Designing a nanobody against an SCP2 sterol-binding domain

The target is an SCP2 sterol-binding domain-containing protein from Zoopagales.

Target sequence: MPASANDIFKQIATGLEALPQEKRKALVSKTKSVFVFDVKTSSGQEKRTLNLKKDAGSFSEGAAEKPEITIAIAEPDFVALAEGKQNGQKLFMGGKLKIKGNMMLAMKLDGILKELKPQSKL

Starting nanobody, numbered sequentially rather than by an antibody scheme: QVQLVESGGGLVQAGGSLRLSCAASGFTVSDLNMGWYRQAPGKEREFVAAINYDDGSTYYADSVKGRFTISRDNAKNTVYLQMNSLKPEDTAVYYCAVLFSAGDLDPSGVAYWGQGTQVTVSS

Here is the predicted structure of the unmutated complex.
């Protein structure tokens, strides 16, 4: 079964919570930004906010009012991006990733999402 | 399919005016920071003008301030550069650009360049 947007949202939330405090703060320090994800699914629009701007970060429902970047994307492309099968620059250039705000953050998005994937067992 | 297509360049006498257009596709011009840059023969690209996505604030290089005006038309998804009181020193290829952020106007802060349009100002 292909992953859903909700699967990816859970991965982001779980991945952030699983990171050691020091790594969470490092990710916040190098990113210093609020992301709004606006994902179009078969059931409508799903909005989430990834706050990597202060403290140790957070992931929440809804759209923040003044994000550094808002990303509008269809569910299949969002899943591909999160699974590392696609990157933000190619999606933007193809018109599949609509960006409002800080363009550089969109280019870093696949790397940020990769850092939040659940770790394999060691 | 993101594209930036400049038009409106040409030959003009000193003191004249030109209006450059940058038609964008694949994104909305009011969602991103947009700018104009230029490259004179034998020189590096340099900043000319920028417009912020959020509040429409504009910025200009000192050399063009008061003579050039950047603007946008959201209905046509187009960015403009109105160039008045043109001088031979304004001769260059002019590039429309998408900027990474409002704070970095150096050419290295450009995320995507248009094709360019030639402006030649004769004395």
């Amino acid at each position: 079964m292909p992953a859903s947007a909700n699967d990816i949202f859970k991965q982001i939330a779980t991945g952030l919570e699983a990171l050691p405090q020091e790594k969470r703060k490092a990710l916040v320090s190098k990113t210093k930004s609020v992301f709004v994800f606006d994902v179009k699914t078969s059931s409508g629009q799903e909005k989430r906010t990834l706050n990597l701007k202060k403290d140790a970060g957070s992931f929440s429902e809804g759209a923040a009012e003044k994000p550094e970047i808002t990303i509008a994307i269809a569910e299949p492309d969002f899943v591909a991006l999160a699974e590392g099968k696609q990157n933000g620059q190619k999606l933007f250039m193809g018109g599949k990733l609509k960006i409002k705000g800080n363009m550089m953050l969109a280019m870093k998005l696949d790397g940020i999402l990769k850092e939040l994937k659940p770790q394999s067992k060691l | 399919q993101v594209q930036l297509v400049e038009s409106g360049g040409g030959l003009v006498q000193a003191g004249g005016s030109l209006r450059l257009s940058c038609a964008a596709s694949g994104f909305t011009v009011s969602d991103l920071n947009m700018g104009w840059y230029r490259q004179a023969p034998g020189k590096e690209r340099e900043f000319v003008a920028a417009i912020n996505y959020d509040d429409g604030s504009t910025y200009y290089a000192d050399s063009v301030k008061g003579r050039f005006t950047i603007s946008r038309d959201n209905a046509k998804n187009t960015v403009y550069l109105q160039m008045n009181s043109l001088k031979p020193e304004d001769t260059a290829v002019y590039y429309c650009a998408v900027l990474f952020s409002a704070g970095d106007l150096d050419p290295s802060g450009v995320a995507y360049w248009g094709q360019g349009t030639q402006v030649t100002v004769s004395s």

All structures and effects on binding described here are computed predictions, not laboratory measurements.

Does L32I in the binder's CDR1 improve binding, or is it a liability? It is predicted to be a liability. L32 rests against the target's hydrophobic F92 and I99, whereas the isoleucine variant cannot be placed reliably on the target. The two side chains are equal in size, so branching closer to the backbone may be what fits poorly. L32 stays.

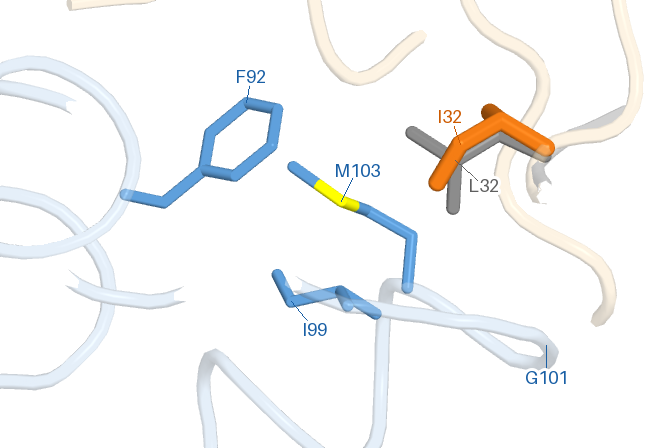
L32I overlaid on the parent's pose, with the old side chain gray, the new one orange and target F92, I99, G101 and M103 blue. Each close-up shows one of several predicted models, with close polar atoms joined by dashes; some don't hold up in repeat predictions, and the text doesn't count them.

Is binding lower or higher after D31N, also in CDR1? Much lower, in the prediction. D31 lies against target K100 and makes a backbone hydrogen bond with target G101, but with asparagine no dependable binding arrangement emerges. The shape barely changes, which suggests that the negative charge beside the lysine matters. The mutation is dropped.

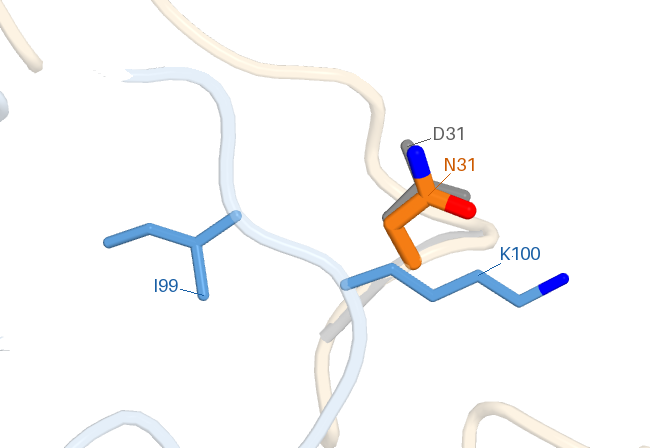
D31N overlaid on the parent's pose, beside target I99 and K100.

Would L32N make the binder better? Probably not; its predicted binding looks far worse. Leucine's packing against target F92 and I99 gives way to an uncertain placement. A polar amide is likely a poor partner for these oily side chains, and leucine is kept.

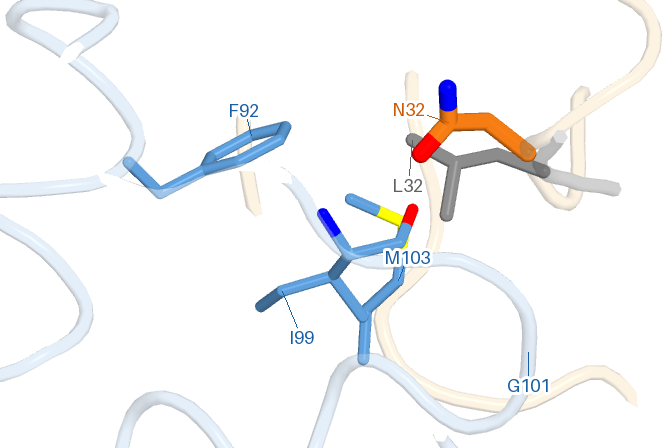
L32N with target F92, I99, G101 and M103.

Weaker or stronger: the binder with L32H? Much weaker, as modelled. The variant finds no convincing position on the target. Histidine's rigid, polar ring probably cannot replace leucine against target F92 and I99, so the parent sequence is unchanged.

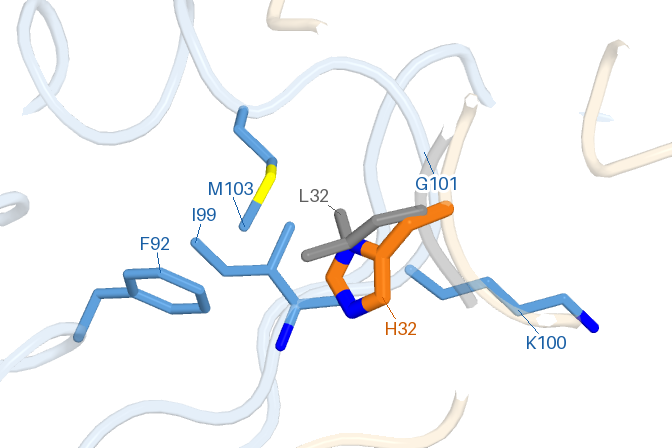
L32H with target F92, I99, K100, G101 and M103.

Could Y53S in CDR2 give the binder a tighter hold? No, a far looser hold is predicted. Y53 covers target G101, while the serine variant has no trustworthy fit. Glycine leaves its backbone open to a flat ring, and serine is presumably too small to cover it. The mutation is set aside.

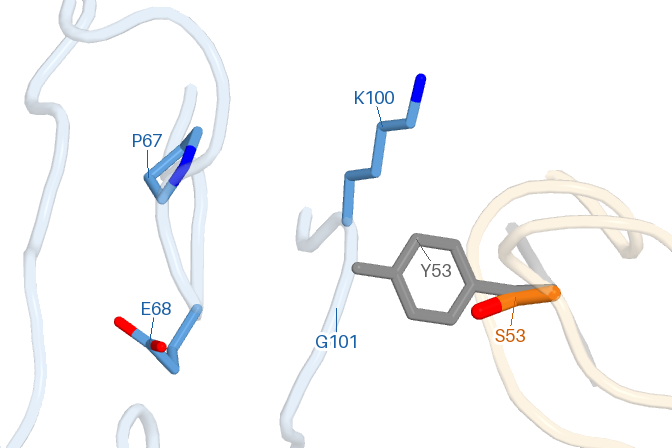
Y53S overlaid on the parent's pose, near target P67, E68, K100 and G101.

Does F100L in CDR3 improve binding, or is it a liability? It improves predicted binding. The binder's F100 touches target M104 and M107 and makes a backbone hydrogen bond with target M103. Leucine instead nestles against M103 and M104 and forms backbone hydrogen bonds with both. The smaller side chain may let the loop sit closer to this helix. F100L joins the parent sequence.

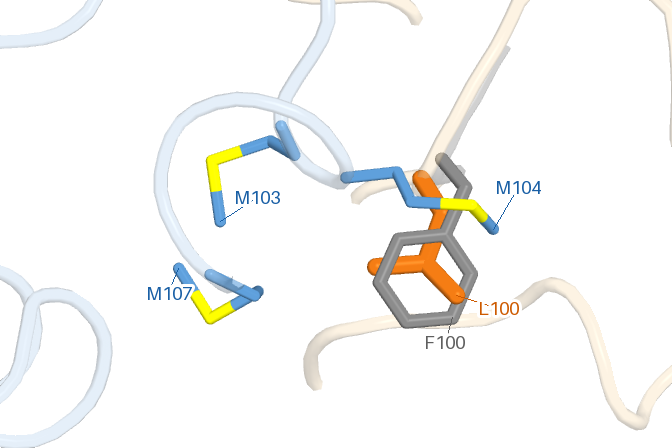
F100L with target M103, M104 and M107.

Is binding lower or higher after Y53W in CDR2? Higher, by prediction. In the current parent sequence, tyrosine lies over target K100 and G101, and tryptophan keeps the same partners. Its broader ring may cover them more fully, which would also fit the loss seen with serine. Y53W is carried forward.

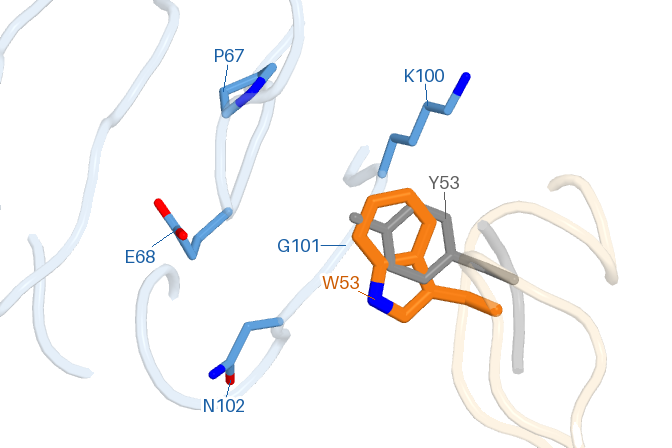
Y53W with target P67, E68, K100, G101 and N102.

Would Y112V in CDR3 make the binder better? Probably, yes; computed binding improves. Tyrosine presses against target M93, while valine only grazes target F92 and M93. Lighter contact does not itself explain the gain, though a compact side chain might ease crowding. Y112V enters the parent sequence.

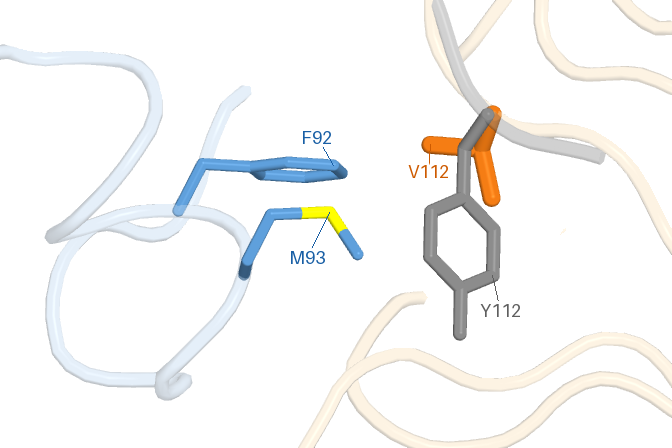
Y112V with target F92 and M93.

Weaker or stronger: the binder with N52R in CDR2? Neither; predicted binding is about the same. Neither asparagine nor arginine keeps in contact with the target, so the added length and charge seem to find no partner. N52 stays.

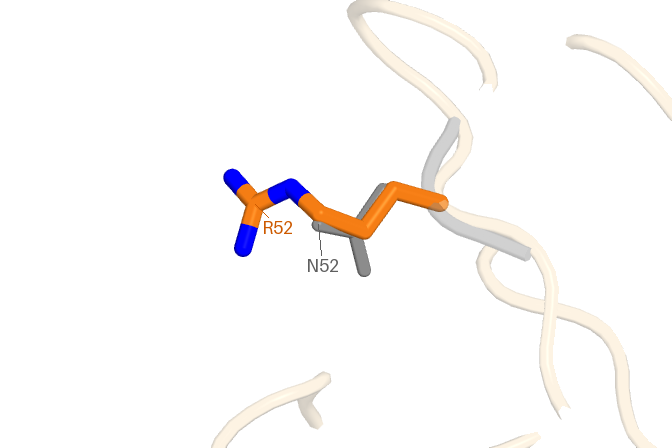
N52R, with no target residue close enough to draw.

Could S101T in CDR3 give the binder a tighter hold? No, the modelled hold is looser. Serine brushes target N102 and M104, and threonine leans more firmly on M104. Its extra methyl group may disturb the loop next to the backbone hydrogen bonds of binder L100, although the contacts do not show this. Serine is retained.

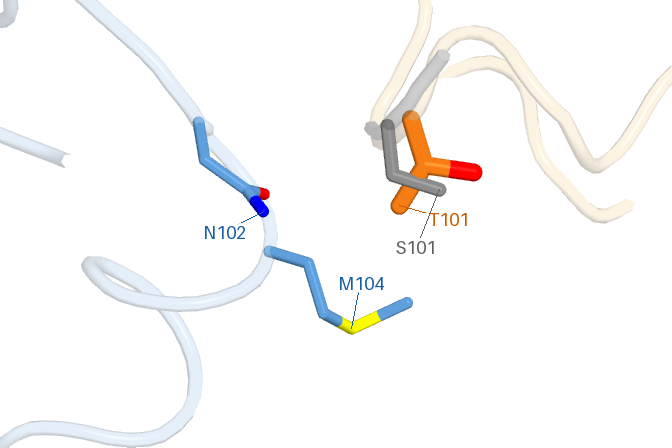
S101T with target N102 and M104.

Does V112M in CDR3 improve binding, or is it a liability? The prediction makes it a liability. Methionine sits against target M93, where valine only skims F92 and M93. Both tyrosine and methionine fare worse than valine here, pointing to a preference for a short or beta-branched side chain. V112 stays.

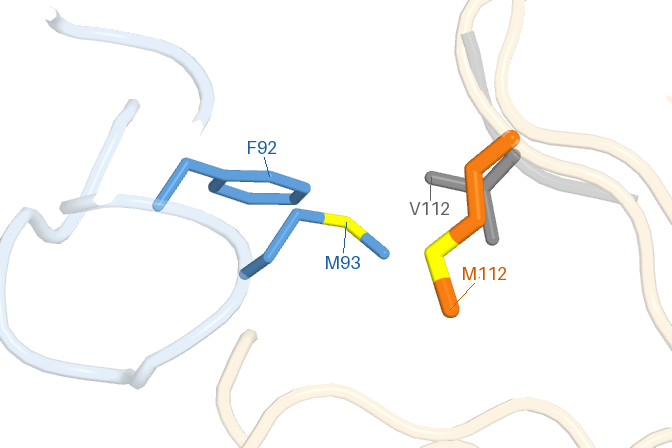
V112M with target F92 and M93.

Is binding lower or higher after N33S in CDR1 together with A102D and L105Y in CDR3? Higher, as computed. None of these positions touches the target consistently, before or after. Binder L100 regains packing against target M103, so an indirect effect on loop shape is possible, but no single mutation can be credited. All three join the parent sequence.

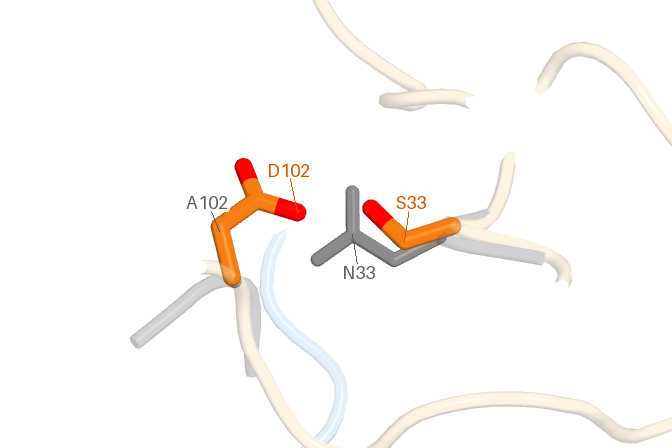
N33S and A102D, with no target residue close enough to draw.

Would F27M, D31E and L32M together in CDR1 make the binder better? Probably not; it looks far worse in the prediction. Binder position 27 still meets target F92, and position 31 keeps its contact with target K100 and its backbone bond to G101. Binder M32 retains target F92 and I99 and also reaches M103. These contacts do not account for the loss. Three more flexible side chains may cost more to hold in place, but their effects cannot be separated. None is kept.

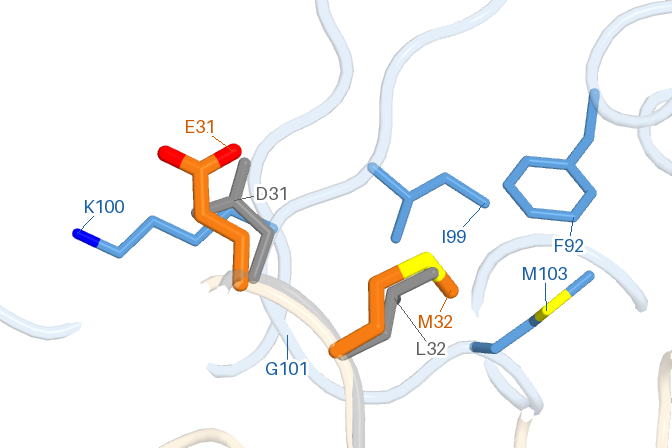
L32M and D31E with target F92, I99, K100, G101 and M103.

Weaker or stronger: the current binder with D31N? Much weaker again, by prediction. Aspartate still rests on target K100 and bonds to the backbone of G101, while the asparagine variant again lacks a reliable placement. The gains elsewhere apparently cannot make up for the missing charge. D31 remains.

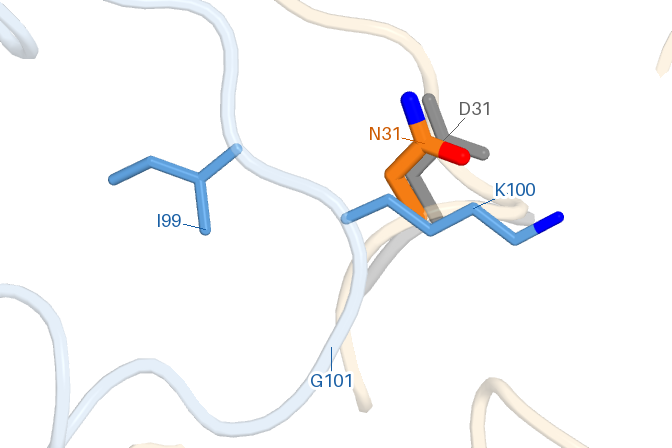
D31N overlaid on the parent's pose, beside target I99, K100 and G101.

Could N52R in CDR2, with L99P and S108A in CDR3, give the binder a tighter hold? No, the expected hold stays similar. Binder positions 52 and 108 make no lasting contact, and position 99 only brushes target M103 as either leucine or proline. Binder V112 gains packing against target F92, while L100 loses its backbone hydrogen bond with target M103. These shifts may cancel, and the parent sequence stands.

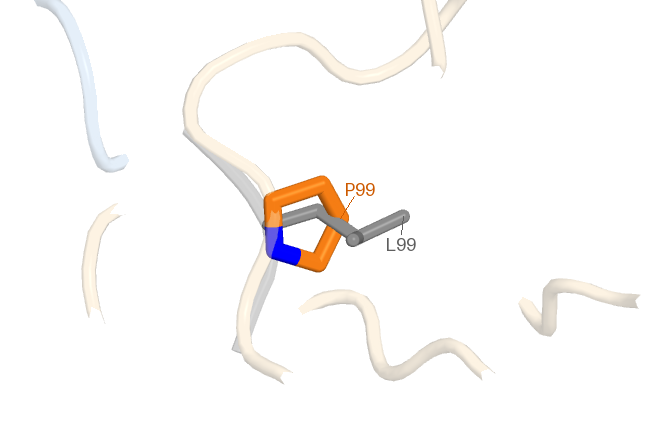
L99P, with no target residue close enough to draw.

Does N52R alone improve the current binder, or is it a liability? Neither; it is predicted to be neutral. As before, this CDR2 position has no steady partner on the target with either side chain, which likely explains the indifference. The mutation is not adopted.

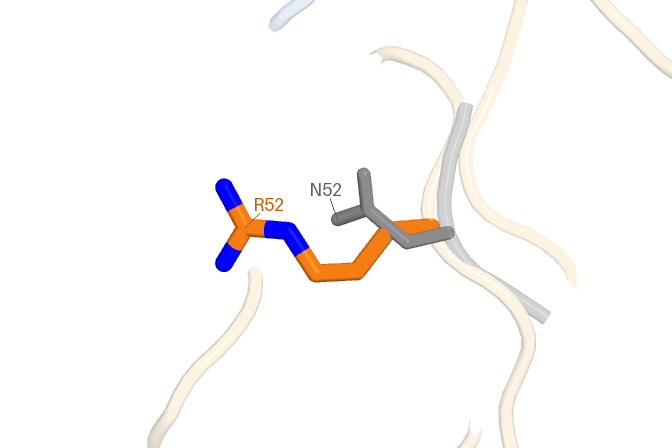
N52R, with no target residue near enough to appear.

The best design overall carries N33S, Y53W, F100L, A102D, L105Y and Y112V. It is predicted to bind far better than the starting nanobody, and its interface is modelled with confidence.

Final sequence: QVQLVESGGGLVQAGGSLRLSCAASGFTVSDLSMGWYRQAPGKEREFVAAINWDDGSTYYADSVKGRFTISRDNAKNTVYLQMNSLKPEDTAVYYCAVLLSDGDYDPSGVAVWGQGTQVTVSS

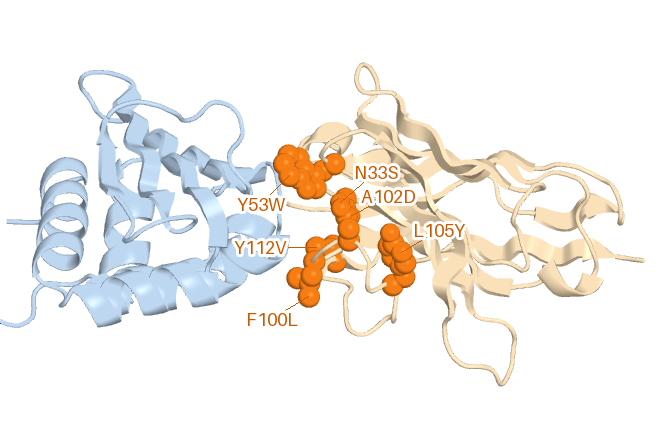
The whole final complex, with the target pale blue, the binder pale orange and the side chains that differ from the start as orange spheres.

The predictions favor a binder that combines hydrophobic packing on target F92, M93, I99, M103 and M104 with hydrogen bonds to the nearby backbone. In CDR1, they favor aspartate at 31 beside target K100 and leucine at 32 against target F92 and I99. In CDR2, they favor a broad aromatic ring at 53 over target K100 and G101, with tryptophan the best tried. In CDR3, they favor leucine at 100 against target M103 and M104, and a compact valine at 112, which rests on target M93 in the final model. Binder Q1, V2, G26, F27 and A111 also contact the target, but no trial tests them individually.

The predictions argue against removing the charge at binder position 31, putting isoleucine or a polar residue at 32, shrinking 53 to serine, or adding bulk at 101 or 112. Arginine at 52 offers no apparent benefit. Extra contact alone is a poor guide on this surface, since several variants that touch the target more are predicted to bind less well.